Mutations in a minibinder against small ribosomal subunit protein uS8m

The binder covered a surface of Saccharomycetales small ribosomal subunit protein uS8m formed by a helical face, neighbouring strands and several loops, where leucines and aromatic rings lie among polar and charged side chains. All structures and effects on binding were computed, and none has been tested experimentally.

Target sequence: MSLVKLANTCAHLQNCSKVRVALTSIPYTKLQLQFAYNLYQQGFLSSLQKGSTMGPDKDFVEVTPDNISTRRLWVGLKYRDNKPVLSSCKLISKPNSRIHLPMEDMKKLCSGVTIRNIKPLQPGELILVRAHNNIMDINEAISKKLDGEVLCRVK

Starting binder sequence: DPFYYNYVNRQIEYLKQLADNAEEAEKKGDKQEAYLILDILKFEDEDAKEDAEDYDFEDMDELVDYIEKLIEKMMKRIKKSQ

Computed backbone of the complex, before any changes:
């Protein structure tokens, strides 16, 4: 599975936040959907909607093999006191340098320890991991006693 | 095989949580979250089918059946609400 699209999405969202874009779209893939759903659940996004290249859908549109190539995932960005809620989105695991950590090292990251040049988790920051083909918050992975690939950090 | 049994059980727990999230979203009137969860389930169905084709293992077929039942139930609710 390629991380190139996720890297592009992280850069895109960070750039959109800097110029105060309210609504933008990202590719419609399983990885992007799981990524964006986690951001939505954690309060980084104001909205998350299916749509086309023209904008969010007004009514339910079933995604099929015939239309998947034109589908986009529309995300609303949040701003508080003229500052973006999502200010930074950076990959930790890169296409040519994947980083997998055991649960114990992930615990150390959450407790303030630097692991393999990964800075510890900061207040208000989200670290997403891939464990058993599911994307989740690093704390959720620890609670489920899972090892995982450390994908990205978002603040 | 204990490895596949544990994997299937973990996936079923994850899918139950997604289904619960979709029902909660529907109660709150957040149709968009429910629609997105449906598409996540459809991606999980595709992945489970590929794995089931690669392995002649009964627990993988049960996972596929479970996902497809969840998808069918959600599609019926969506079509009724349109």

The 82-residue binder laid its second helix across target L33 and Y37, while its first helix reached target H132 and N134 and its third met target F60. Each variant was built from and compared with the running best, initially the starting design. All mutations were in the binder.

(1) Y7F/M74Y changed a first-helix tyrosine that grazed target H132 and a third-helix methionine with no lasting target contact. The pair came out ahead in the prediction and became the running best. F7 packed against H132, while Y74 stayed off the target. Removing the hydroxyl may have let the ring at position 7 settle, although neither mutation was tried alone.

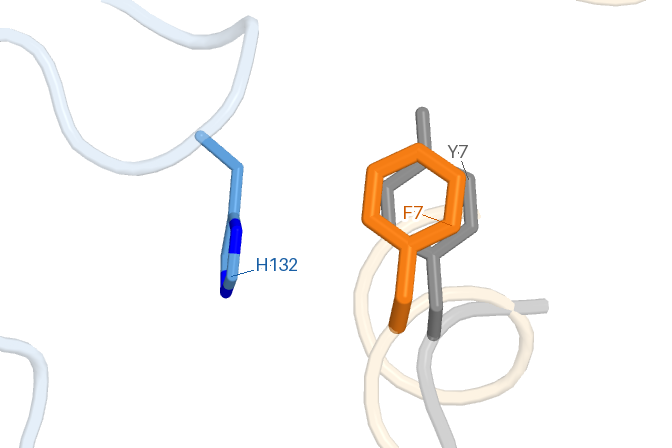
Y7F beside target H132, with the old side chain gray, the new one orange and target residues blue. Throughout, dashed lines are the polar contacts of just the one model drawn; some don't hold up in repeat predictions, and the text doesn't count them.

(2) E33R/F43V altered the second helix, where E33 hydrogen-bonded to target Y37 and Q41 and F43 lay against target Y28, T29, K30 and L33. Predicted affinity was far lower. No reliable binding arrangement emerged; reversing a charge and removing a broadly packed ring could both have contributed.

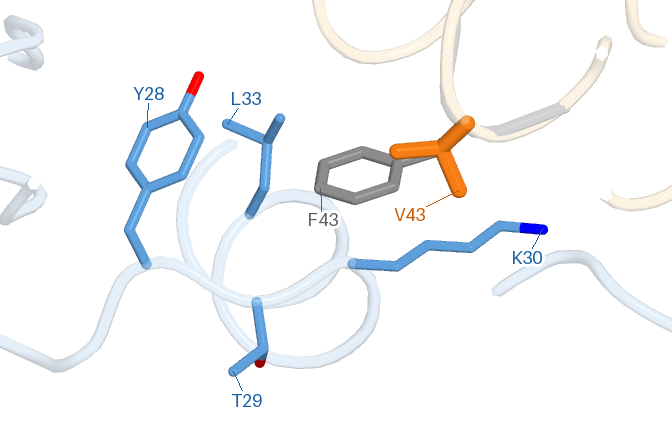
F43V, overlaid on the earlier design's pose, with target Y28, T29, K30 and L33.

(3) In R10W/Q11N/Y35L, the replaced first-helix residues R10 and Q11 had hydrogen-bonded to target H132 and N134, respectively, and second-helix Y35 had rested on target F60. The modelled interaction got much weaker. W10 spread over target H132, N134, M136, K144 and L146, and L35 still met F60, but both hydrogen bonds disappeared. The wider packing apparently could not offset the other changes.

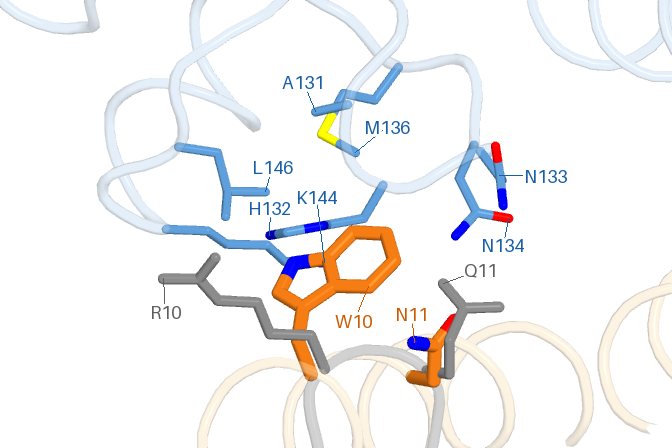
R10W/Q11N among target H132, N134, M136, K144 and L146.

(4) N21D/E33I/F43D replaced two hydrogen-bond partners of target Y37, first-helix N21 and second-helix E33, along with the ring spanning target Y28, T29, K30 and L33. This variant was predicted to bind much more weakly. D21 bonded to target Y37 and Q41, but I33 kept only target Y40, and D43 only K30. Lost packing and the missing E33 hydrogen bonds were plausible causes.

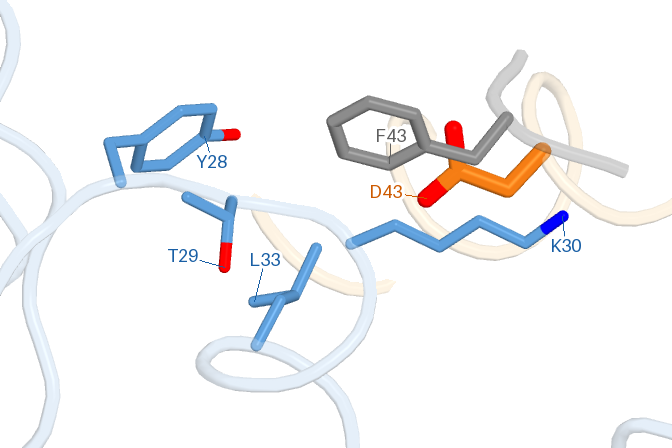
F43D with target Y28, T29, K30 and L33.

(5) R10S/F43D exchanged the arginine touching target H132 and L146 and the phenylalanine beside target K30 and L33. It came out far behind in the prediction. The binder could not be placed with confidence, perhaps because short polar side chains left both patches uncovered.

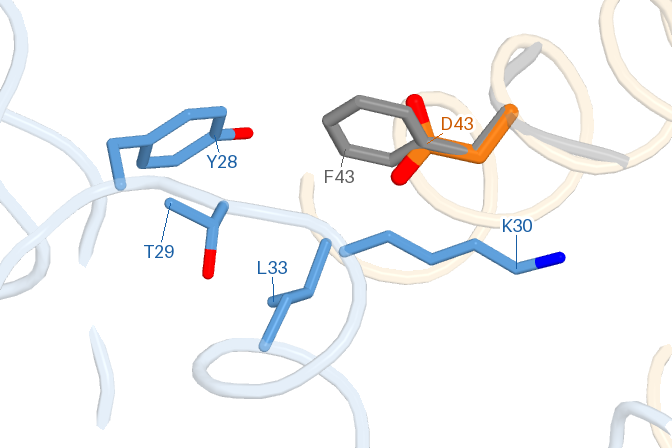
F43D, superimposed on the earlier design's pose, near target Y28, T29, K30 and L33.

(6) L18M/D39W/I78A involved all three helices: L18 brushed target Y37, D39 made a hydrogen bond to target Y28 and a salt bridge to target K50, and I78 touched target F60. The combination was predicted to be very harmful. Its position on the target was uncertain. Tryptophan cannot replace a salt bridge and may have crowded the site, though its share of the loss was unknown.

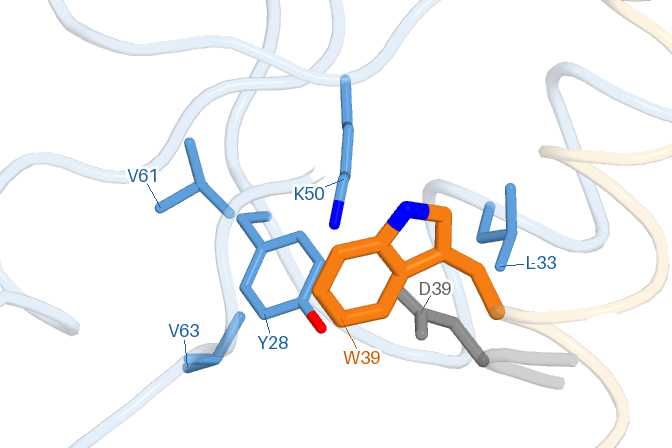
D39W with target Y28, L33, K50, V61 and V63.

(7) F7L/N21I replaced the ring against target H132 and the amide bonded to target Y37. Predicted affinity was much lower, and no dependable pose was found. Isoleucine cannot hydrogen-bond to a tyrosine hydroxyl through its side chain, which may have mattered alongside the loss of the ring.

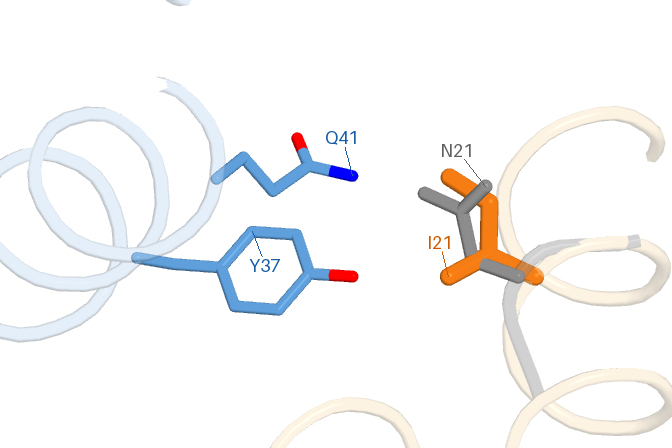
N21I beside target Y37 and Q41.

(8) Q11Y exchanged the glutamine that hydrogen-bonded to target N134. It was predicted to be harmless but brought no clear gain, so the running best kept Q11. Y11 packed against target N133 instead, possibly compensating for the missing bond.

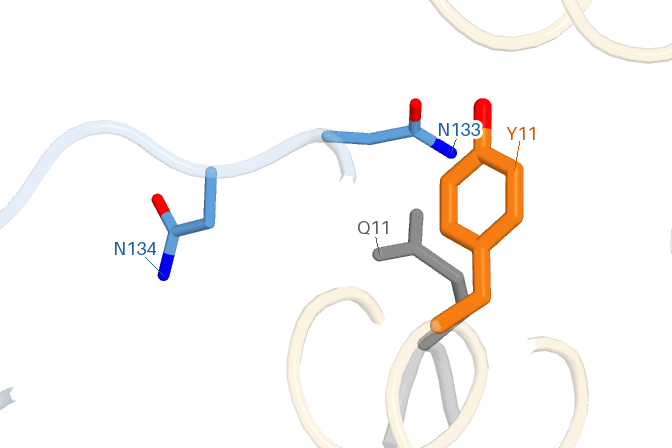
Q11Y with target N133 and N134.

(9) Q11H/M75N changed the same partner of target N134 and a third-helix methionine lying against target F60. The modelled interaction became far weaker. H11 only skimmed target H132, and N75 made no persistent contact. Here two interactions were lost with little in return, which probably explained the decline.

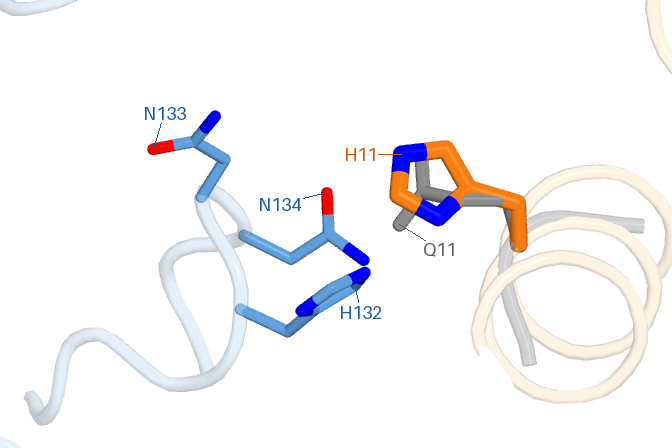
Q11H near target H132, N133 and N134.

(10) R10L/N21G/D47I altered the arginine at target H132 and L146, the asparagine bonded to target Y37, and a second-helix aspartate paired with target K30. The variant fell far behind in the prediction. Its contacts could not be assigned reliably, but three polar groups were gone, and glycine may also have loosened the first helix.

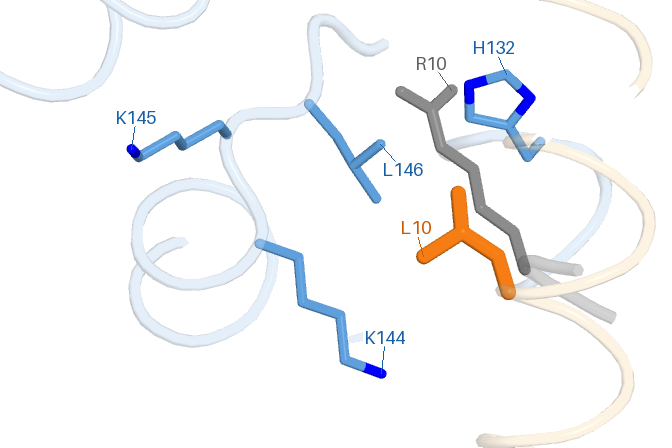
R10L with target H132, K144, K145 and L146.

(11) Y35A/I40M/D47R lay along the second helix, where Y35 touched target F60, I40 met target L33 and Y37, and D47 formed a salt bridge with target K30. Binding was predicted to be much weaker. No trustworthy pose resulted. Repulsion between arginine and K30 was one possible cause, and disturbed hydrophobic packing another.

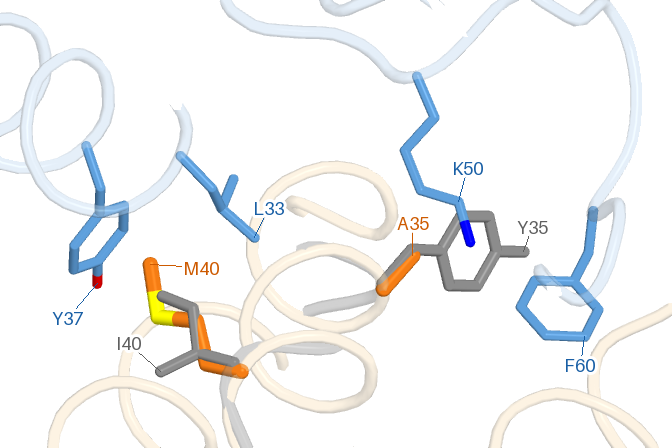
Y35A/I40M, overlaid on the earlier design's pose, with target L33, Y37, K50 and F60.

(12) L36V shortened a second-helix side chain in contact with target L33, L48 and K50. Predicted affinity was higher, and the variant became the running best. V36 retained L33 and L48 but left K50, which gained a backbone hydrogen bond from binder Q32 and packing from binder Y35. Binder R10 also gained packing against target H132, while binder L38 lost target F60. The smaller side chain may have let its neighbours seat more closely against the target strand.

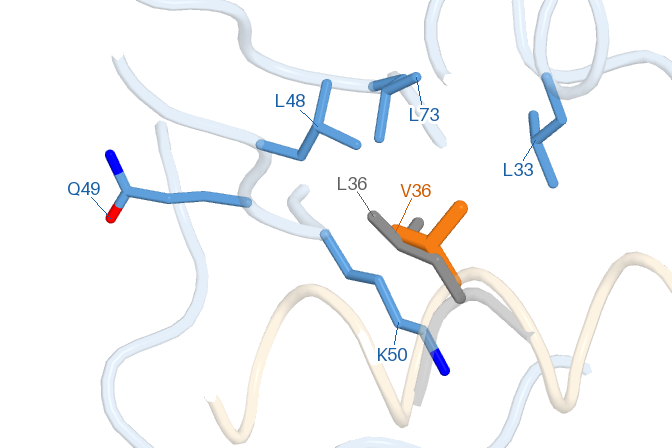
L36V among target L33, L48, Q49, K50 and L73.

(13) R10L/F43I replaced the arginine, now touching target H132 and L146 and bonded to the backbone of target K144, and the ring covering target Y28, T29, K30 and L33. The pair was predicted to be strongly harmful. L10 packed against K144 and L146 without the hydrogen bond, and I43 reached only K30. Hydrophobic character alone seemed insufficient at one or both positions.

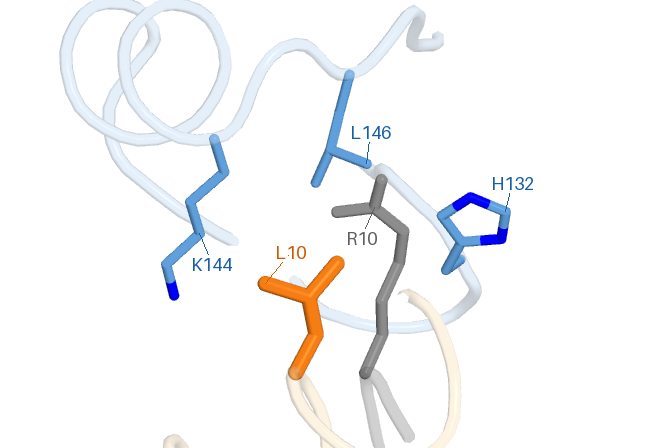
R10L beside target H132, K144 and L146.

(14) E44L changed a second-helix glutamate that packed against target K30 and formed a salt bridge with it. The variant was predicted to bind far more weakly. L44 touched target N133 instead, and hydrogen bonds from binder Y14 to target Q34 and from binder E33 to target Y37 vanished. This single mutation suggested that the charge pair helped align the wider interface.

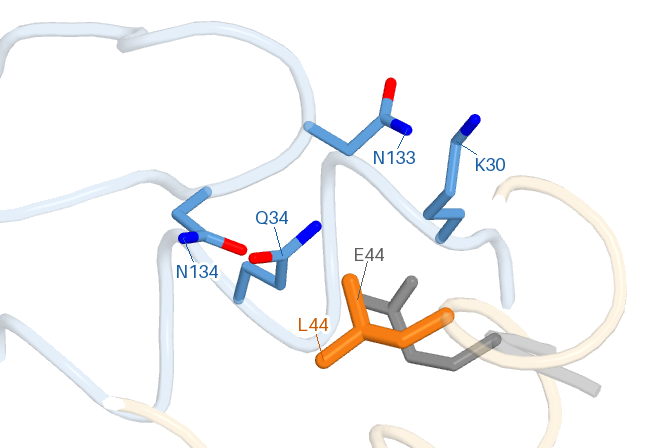
E44L with target K30, Q34, N133 and N134.

(15) F3Y/D56G/F57I changed a first-helix ring resting on target H132 and two loop residues without stable target contacts. The set was predicted to be helpful and became the running best. None of the new residues held a target contact, although binder L38 regained target F60. The contacts did not clearly explain the gain.

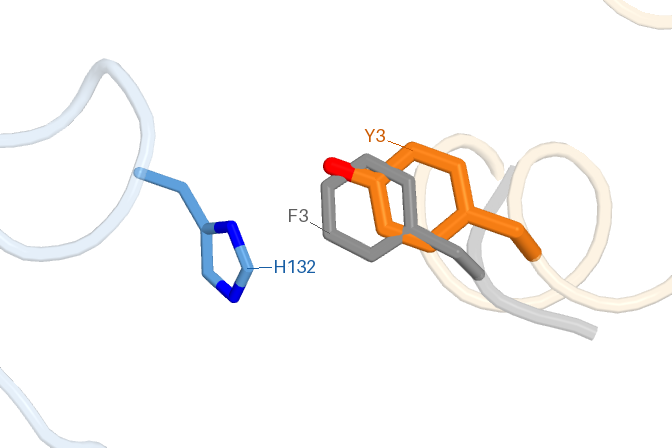
F3Y near target H132.

(16) Q11N removed one methylene from the side chain bonded to target N134. It came out behind in the prediction and was not kept. N11 merely grazed target H132, and binder L38 again lost target F60. The shorter amide probably could neither reach N134 nor supply the alternative packing that tyrosine had offered.

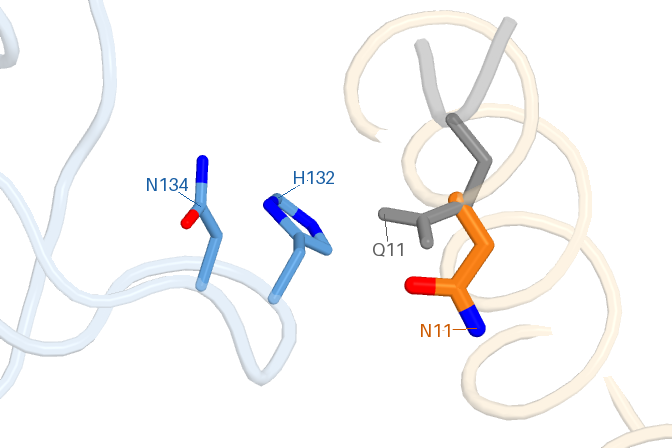
Q11N with target H132 and N134.

The overall best was variant 15, which carried F3Y/Y7F/L36V/D56G/F57I/M74Y. It had a confidently modelled interface and was predicted to bind far more tightly than the starting design.

Final binder sequence: DPYYYNFVNRQIEYLKQLADNAEEAEKKGDKQEAYVILDILKFEDEDAKEDAEDYGIEDMDELVDYIEKLIEKYMKRIKKSQ

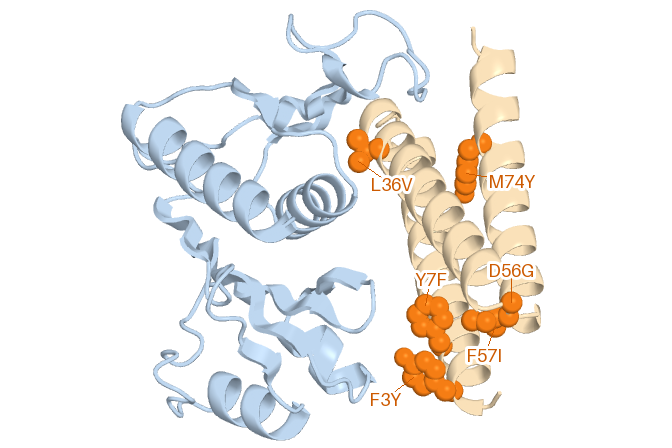
The final complex, with the target pale blue, the binder pale orange and side chains that differ from the start as orange spheres.

The predictions favored a second helix with a hydrophobic centre and acidic flanks. Binder V36, I40 and aromatic F43 covered target L33, with valine preferred over leucine at position 36. Binder E44 and D47 paired with target K30, binder D39 paired with target K50, and binder E33 and N21 hydrogen-bonded to target Y37. On the first helix, the favored design retained F7, a long, polar R10 near target H132, and Q11, where tyrosine was also tolerated. Binder Y35, L38, M75 and I78 supplied nonpolar surface around target F60.

The clearest changes to avoid, each isolated in the predictions, were replacing the acid at binder position 44 with leucine and shortening Q11 to asparagine. Every variant that replaced binder R10, N21, E33, Y35, D39, F43 or D47 also had much lower predicted affinity, but those mutations came in combinations, so the need for each residue remained an inference.